The starting design is an antibody Fv that sits on thioredoxin-1 from Inbricusvirus inbricus, with the third loop of its VH domain, CDR-H3, lying along a target strand. The structures are computed, and every effect on binding is read from how their interfaces score, with nothing measured.

Target sequence: MTREEFDNAVAVGPKLMVRFTASWCGPCKVYGPVFDEVLDKHPEVNTLVIDADSNKELCASLGVRGLPTTMRFENGALYSTKVGSLTAGQLETILAG

Starting design: VH: QVQLVQSGAEVKKPGSSVKVSCKASGGSIRFHPISWVRQAPGQGLEWMGWILRFFGETNYAQKFQGRVIITADESSNTAYMELNSLKSEDTAVYYCAKANPRIEVDGSYITNGSLAIWGQGTMVTVSS VL: DIVLTQTPLSLPVSLGDQASISCRSSQSLLDDDGKNLLHWYLQKPGQSPKLLIYKASKRFSGVPDRFSGSGSGTDFTLKISRVEAEDLGVYFCSQTLDLSSITFGAGTKLELK

Modelled complex:
């Protein structure tokens, strides 16, 4: 995915959650199920999971240097970025915020 | 709120085609598969296929392969199901439903596939 | 195709009863991550189906806690601890382990005696 393709995807709105991950990332394997369980309860929220190994240039352009990384976009604008595994409560706070 | 609003009821002759629309509001059809499920009168649910617009991917149930065409238009946030060569056995309520999945950009689709949001249904009657 | 067999097909109850509905799969519904890709829907008379339980045991948003799902692999159960009038209708299980061939059980009608 190019940066332009990504920017077009996030512009669809109104709320998009993006998770950056990789198969070699141990913390990502634990975090992924937590993220999925929370977002499974929010069908109104658009969700995108980006594999960092397959999207190295995109990650570089977005400044993603640690995994896992979670980003919230609101109508195409970056609203928050959190690096590291999040709890379900932290994810709900990001979704509410 | 996310809603799926379907086109109105249709009466068709055998051998004709029907195209049912499913307009999403409160959310985008780009990131979640849209499934089509039908229910003949007094019968159970039958999955027909789904579309995931993000990857341009479709899957059709084998029973409908070659007769069904599922499409999506992002600009109108609307999915469509077209069923060709209609028979009386195709008389049913046709539902669209939005799956509750996450999408991996690397070309993989990962989801639990559960159908979280359903349209109101479209009655299609096939009679001569 | 993965066949889902629901029992019973009809379940007469009185309000306040506990109800139990079974769904048996022709093959295991565990994915590579150990998740059971079996879901439960309720269709009330004249309405569209609604998601109740996903991944065998997870309640969807807004579903009362009197609904619970259990089971793993091939055998799954939906329980209602105290049946209310709004719970009447047809319950369907569905599997999504095979996204190219999603299937449903035949349904279980929960109805008043």
């Amino acid at each position: 995915m190019t940066r332009e393709e990504f920017d077009n995807a996030v512009a669809v709105g109104p709320k998009l959650m993006v998770r950056f991950t990789a198969s070699w990332c141990g913390p990502c394997k634990v975090y992924g199920p937590v993220f999925d369980e929370v977002l499974d309860k929010h069908p109104e929220v658009n969700t995108l999971v980006i594999d960092a190994d397959s999207n190295k240039e995109l990650c570089a352009s977005l400044g993603v240097r640690g995994l896992p990384t979670t980003m919230r976009f609101e109508n195409g604008a970056l609203y928050s970025t959190k690096v590291g595994s999040l709890t379900a409560g932290q994810l709900e706070t990001i979704l509410a915020g | 709120q996310v809603q799926l609003v379907q086109s109105g009821a249709e009466v068709k002759k055998p051998g004709s085609s029907v195209k049912v629309s499913c307009k999403a509001s409160g959310g985008s059809i780009r990131f979640h598969p849209i499934s089509w499920v039908r229910q003949a009168p007094g019968q159970g649910l039958e999955w027909m296929g789904w579309i995931l617009r993000f990857f341009g991917e479709t899957n059709y149930a084998q029973k409908f392969q070659g007769r069904v065409i599922i499409t999506a238009d992002e600009s109108s946030n609307t999915a469509y199901m077209e069923l060709n060569s209609l028979k009386s056995e195709d008389t049913a309520v046709y539902y669209c439903a939005k799956a509750n999945p996450r999408i991996e950009v690397d070309g993989s689709y990962i989801t639990n596939g559960s159908l979280a949001i359903w349209g109101q249904g479209t009655m299609v009657t096939v009679s001569s | 195709d993965i066949v889902l067999t629901q029992t019973p097909l009809s379940l007469p109850v009185s309000l306040g009863d506990q109800a139990s509905i079974s769904c048996r799969s022709s093959q295991s519904l565990l994915d590579d991550d150990g998740k059971n890709l079996l879901h439960w829907y309720l269709q009330k008379p004249g309405q569209s189906p609604k998601l109740l339980i996903y991944k065998a045991s997870k309640r969807f948003s807004g579903v009362p806690d009197r609904f619970s799902g259990s089971g793993s692999g091939t055998d799954f159960t939906l329980k209602i601890s105290r049946v209310e009038a709004e719970d009447l209708g047809v319950y369907f299980c569905s599997q999504t382990l095979d996204l190219s061939s999603i299937t449903f059980g035949a349904g279980t009608k929960l109805e008043l005696k």

Numbering is sequential along each chain; binder residues are marked VH or VL. VH Ile103 and Val105 form backbone hydrogen bonds with target Val49, while VH Phe31 rests against target Ala9, Leu16 and Asn46. Both chains meet a helix carrying target Asp36, Glu37 and Asp40, and the loop after it, which holds Pro43. Each round is compared with the reference, the best design so far, initially this one.

Round 1. What does serine in place of VL Phe60 do?

Prediction: It weakens binding. The CDR-L2 phenylalanine lies against target Pro43, whereas the serine variant cannot be placed on the target with confidence. A small polar side chain probably cannot supply the cover that an aromatic ring gives proline. The reference stays.

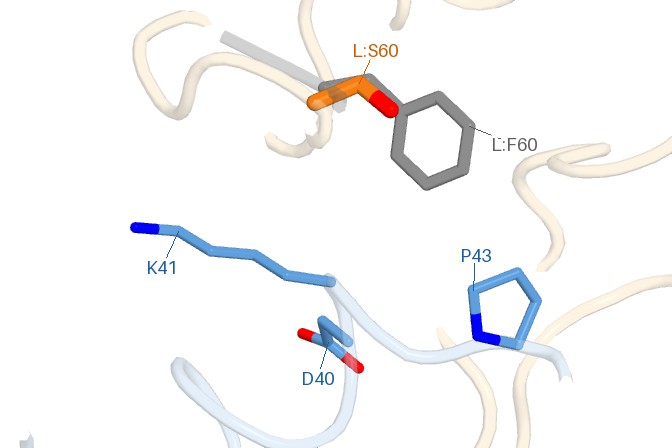
Serine in place of VL Phe60 near target Asp40, Lys41 and Pro43, with the old side chain gray, the new one orange and target residues blue, as in all close-ups. Throughout, dashed lines are the polar contacts of just the one model drawn; the text follows the consensus of the predictions, so the two can differ.

Round 2. How does methionine in place of VH Phe31 fare?

Prediction: Binding is about unchanged. This CDR-H1 position gives up target Ala9 and Leu16, keeps Asn46 and reaches Leu48. Meanwhile VH Phe54 picks up Ala9, and VH Lys98 hydrogen-bonds to the Pro43 backbone. A long, flexible hydrophobic side chain seems an adequate substitute, but the reference keeps phenylalanine.

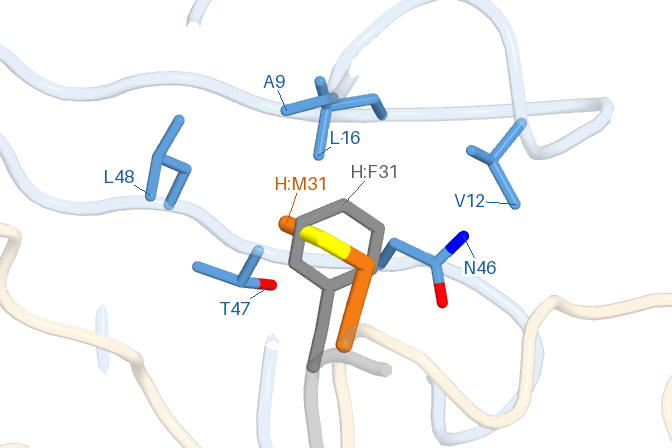
Methionine in place of VH Phe31, with target Ala9, Val12, Leu16, Asn46, Thr47 and Leu48.

Round 3. What follows from proline in place of VH Ile110?

Prediction: The effect is negative, and no reliable pose emerges. The isoleucine has no consistent contact with the target, so contacts do not explain this. Proline may distort CDR-H3 by restricting its backbone. Isoleucine is retained.

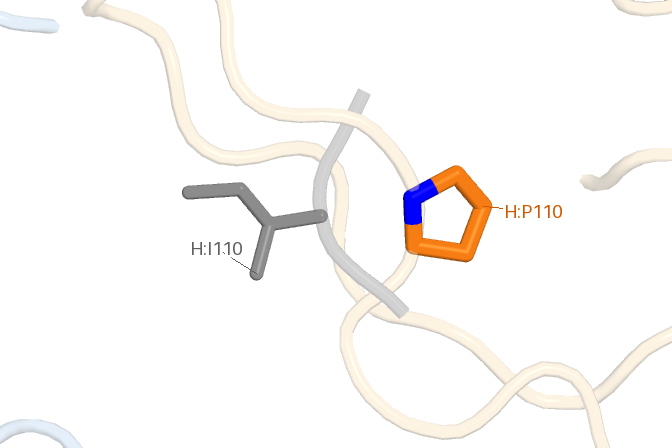
Proline in place of VH Ile110, with the variant overlaid on the earlier pose and no target residue near enough to draw.

Round 4. What about leucine in place of VH Asn112, together with lysine in place of VL Arg59?

Prediction: The pair impairs binding. In the reference, the CDR-H3 asparagine hydrogen-bonds to target Asp40, and the CDR-L2 arginine only grazes target Lys41. The variant's placement is uncertain. Leucine's side chain cannot make that hydrogen bond, but the replacements cannot be judged separately. Neither is kept.

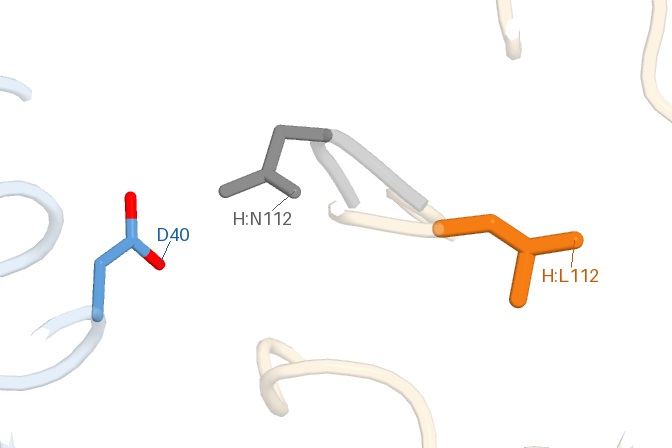
Leucine in place of VH Asn112 near target Asp40, with the variant overlaid on the earlier pose.

Round 5. And proline in place of VH Asn112, alone?

Prediction: This is inferior by the score, again without a dependable pose. Like leucine, proline has no hydrogen-bond donor to offer target Asp40 from its side chain, which could explain both results, though it may also bend the loop. Asparagine stays.

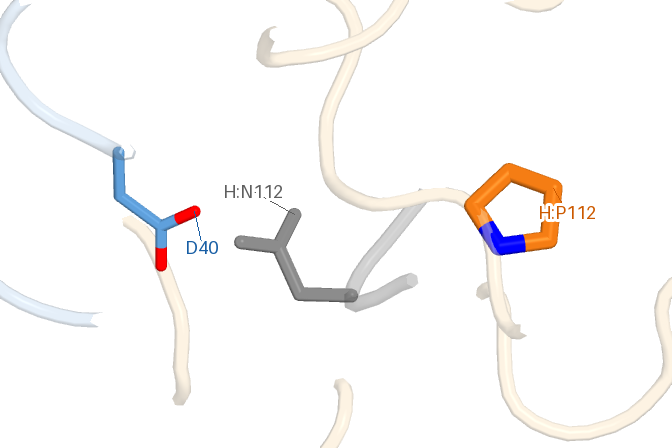
Proline in place of VH Asn112 near target Asp40, with the variant overlaid on the earlier pose.

Round 6. What does asparagine in place of VH Pro101 do?

Prediction: It strengthens binding. The proline makes no lasting target contact, and asparagine only brushes target Thr47. Next door, however, VH Arg102 shifts its packing from target Val49 to Leu39. Freeing the backbone may let CDR-H3 settle more comfortably. This design becomes the reference.

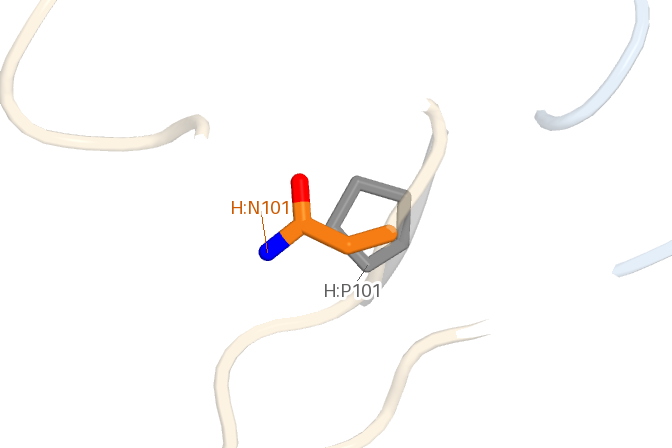
Asparagine in place of VH Pro101, with no target residue near enough to draw.

Round 7. How does serine in place of VH Arg102 fare?

Prediction: Binding is greatly weakened. In the current reference, arginine forms salt bridges with target Asp36 and Asp40, hydrogen-bonds to the Asp36 backbone and lies against Asp36, Leu39 and Thr47. Serine manages only a hydrogen bond to Thr47. This acidic helix appears to need both the reach and the positive charge of arginine, which remains.

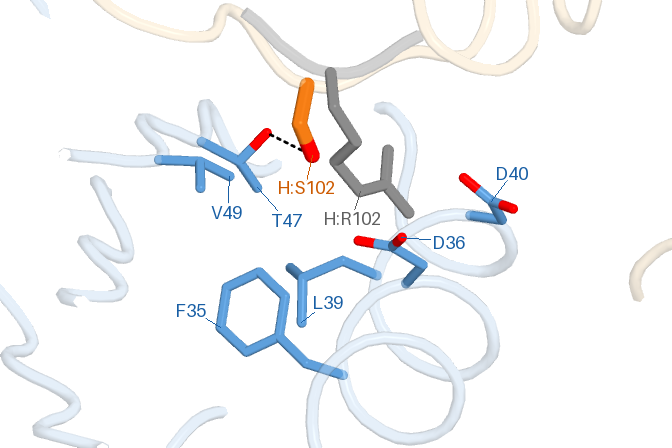
Serine in place of VH Arg102, with target Phe35, Asp36, Leu39, Asp40, Thr47 and Val49.

Round 8. What comes of methionine in place of VH Asn100?

Prediction: The effect is negative. Methionine still touches target Asp40 but loses the asparagine's hydrogen bond to its backbone, and the bond from VH Asn112 to Asp40 disappears too. Nonpolar contact seems a poor exchange for polar pairing here. The reference is unchanged.

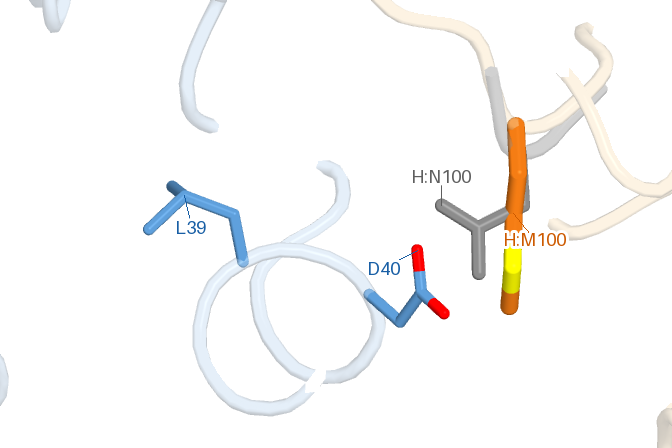
Methionine in place of VH Asn100, with target Leu39 and Asp40.

Round 9. What about phenylalanine in place of VH Ile117?

Prediction: The variant is inferior by the score. Both side chains rest on target Pro43 from the end of CDR-H3, so the contacts give no clear reason. The larger ring may fit the space less well. Isoleucine stays.

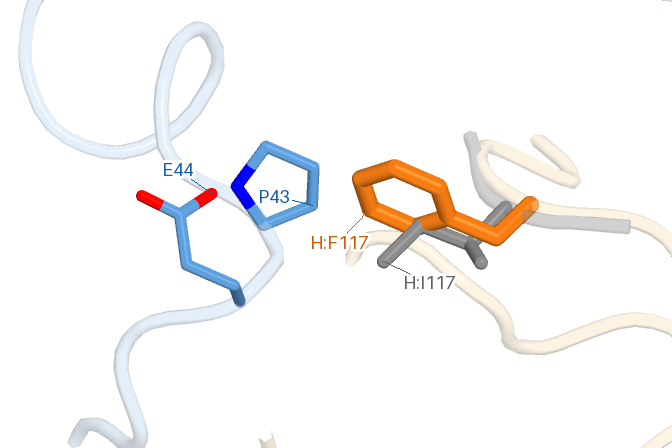
Phenylalanine in place of VH Ile117, with target Pro43 and Glu44.

Round 10. What does tyrosine in place of VH Arg30 do?

Prediction: It improves binding. The CDR-H1 arginine has no stable partner on the target, whereas tyrosine settles against target Val12. Its ring plausibly extends the hydrophobic contact made by neighbouring VH Phe31. The replacement joins the reference.

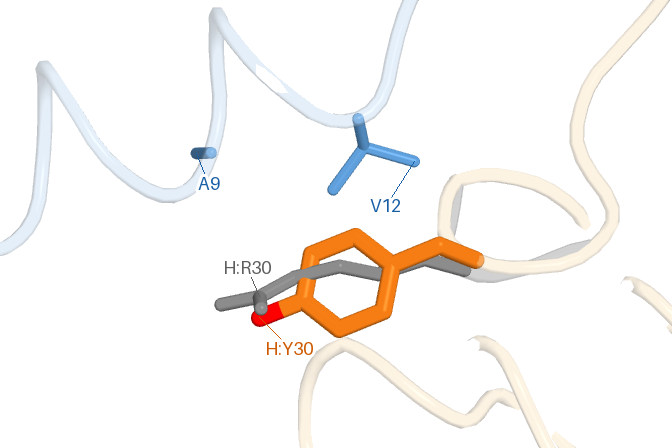
Tyrosine in place of VH Arg30, with target Ala9 and Val12.

Round 11. How does lysine in place of VL Tyr54 fare?

Prediction: The effect is strongly negative. The framework tyrosine packs against target Asp40, and lysine forms a salt bridge there instead. However, VH Asn112 loses its hydrogen bond to Asp40, VH Phe31 leaves target Leu48, and VH Ala116 leaves target Pro43, although VH Val2 now reaches it. With VH Arg102 and VL Lys55 already pairing with Asp40, another positive charge probably offers less than the ring's support. Tyrosine is retained.

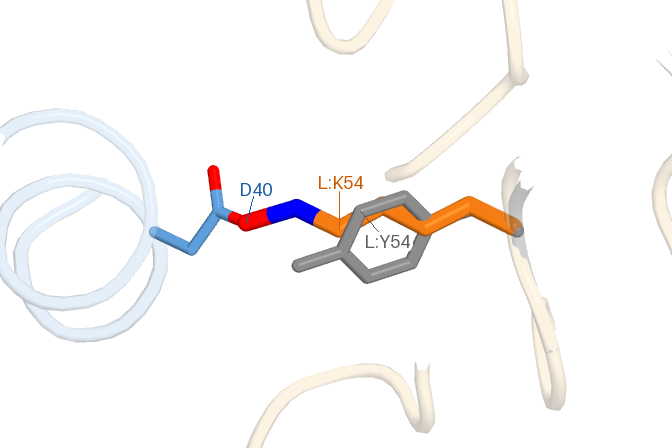
Lysine in place of VL Tyr54 near target Asp40, with the old binder overlaid on the new pose.

Round 12. What follows from aspartate in place of VH Ala116?

Prediction: The variant is superior by the score. Alanine sits against target Pro43 and aspartate hardly meets it, but VH Lys98 now packs there. The aspartate may help position that lysine at the base of CDR-H3, though the target contacts do not establish this. It is carried forward.

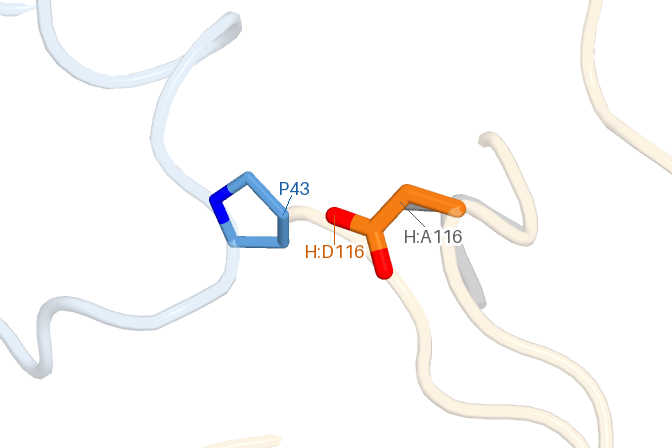
Aspartate in place of VH Ala116, with target Pro43.

Round 13. What about aspartate in place of VH Phe31, together with arginine in place of VL Lys55?

Prediction: Binding is severely impaired, and the pose becomes uncertain. In the reference, phenylalanine now spans target Ala9, Val12, Leu16, Asn46 and Leu48, while the CDR-L2 lysine forms a salt bridge with target Asp40. Putting a charge on that largely hydrophobic patch is a likely cause, but arginine's share is unknown. Both are dropped.

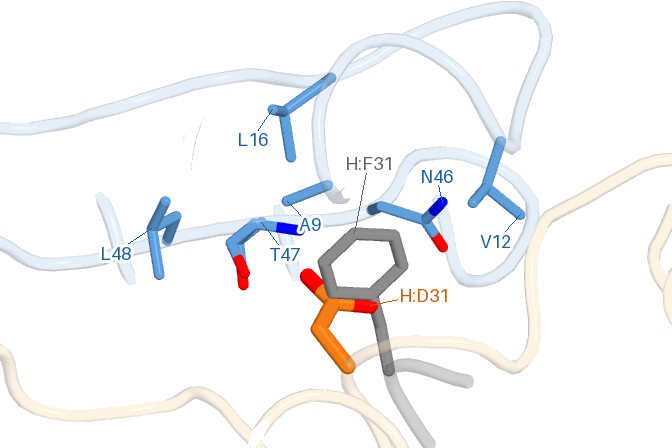
Aspartate in place of VH Phe31, with target Ala9, Val12, Leu16, Asn46, Thr47 and Leu48.

Round 14. How does tyrosine in place of VH Glu104 fare, together with asparagine in place of VL Lys35?

Prediction: The joint effect is positive. The CDR-H3 glutamate only skims target Val49 and Asp51, whereas tyrosine packs against Val49 and hydrogen-bonds to target Arg19. It also removes a negative charge near Asp51. Neither residue at VL position 35, in CDR-L1, holds a target contact. Tyrosine is thus the likelier contributor, but is not tested alone. Both enter the reference.

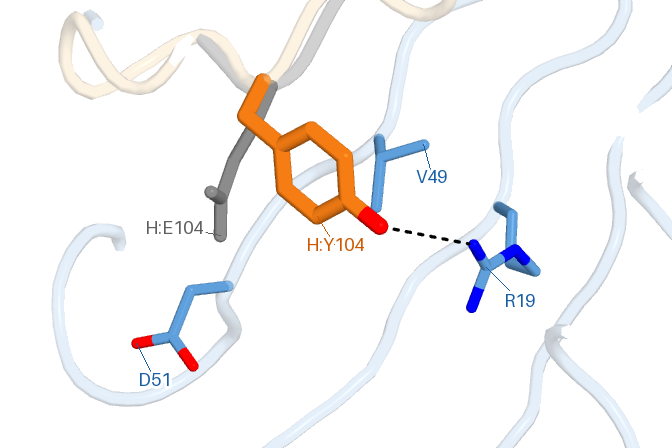
Tyrosine in place of VH Glu104, with target Arg19, Val49 and Asp51.

Round 15. What does isoleucine in place of VH Phe31 do?

Prediction: It weakens binding sharply. Of the patch that phenylalanine covers, isoleucine keeps only target Asn46. VH Ser28 gains target Val12 and VH His32 gains Asn46, but VH Phe54 loses target Leu48. Since methionine is tolerated on an earlier reference, reach and shape seem to matter beyond hydrophobicity alone. Phenylalanine stays.

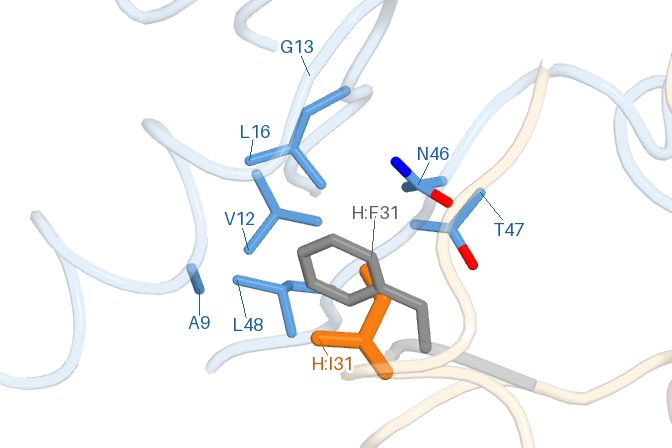
Isoleucine in place of VH Phe31, with target Ala9, Val12, Gly13, Leu16, Asn46, Thr47 and Leu48.

The best design overall is the reference from round 14, carrying VH Tyr30, Asn101, Tyr104 and Asp116 and VL Asn35. It is far superior to the start by the score, and its interface is modelled with confidence.

Final design: VH: QVQLVQSGAEVKKPGSSVKVSCKASGGSIYFHPISWVRQAPGQGLEWMGWILRFFGETNYAQKFQGRVIITADESSNTAYMELNSLKSEDTAVYYCAKANNRIYVDGSYITNGSLDIWGQGTMVTVSS VL: DIVLTQTPLSLPVSLGDQASISCRSSQSLLDDDGNNLLHWYLQKPGQSPKLLIYKASKRFSGVPDRFSGSGSGTDFTLKISRVEAEDLGVYFCSQTLDLSSITFGAGTKLELK

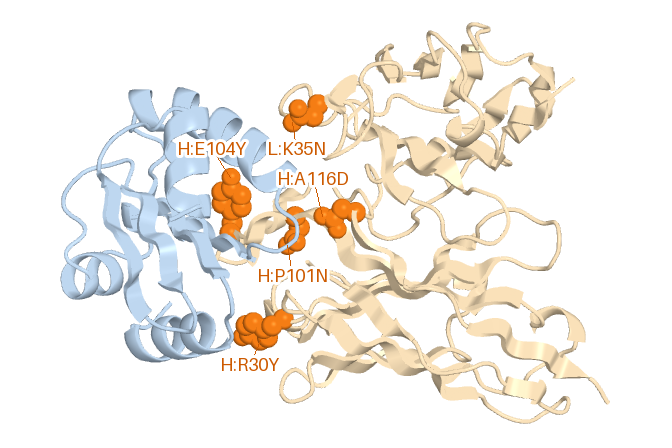
The whole final complex, with the target pale blue, the binder pale orange and side chains that differ from the start as orange spheres.

The predictions favor a binder that pairs its backbone with target Val49, as VH Ile103 and Val105 do, and meets target Asp36 and Asp40 with a long positive side chain, VH Arg102. Around Asp40 they favor keeping the polar VH Asn100 and Asn112, the ring of VL Tyr54 and the salt bridge from VL Lys55. The target patch around Val12, Leu16 and Leu48 suits far-reaching hydrophobic side chains, as in VH Tyr30 and Phe31, and target Pro43 suits cover from VL Phe60 and VH Ile117. VH Asn101 and Asp116 seem to help indirectly, and VH Tyr104 looks well matched to target Arg19 and Val49, though its evidence comes from a paired replacement.

The predictions disfavor proline at VH positions 101, 110 and 112, a short branched or probably an acidic residue at VH 31, serine at VH 102 or VL 60, methionine at VH 100 and a bulky ring at VH 117. They also warn against trading the ring of VL Tyr54 for another salt bridge to an aspartate that already has charged partners.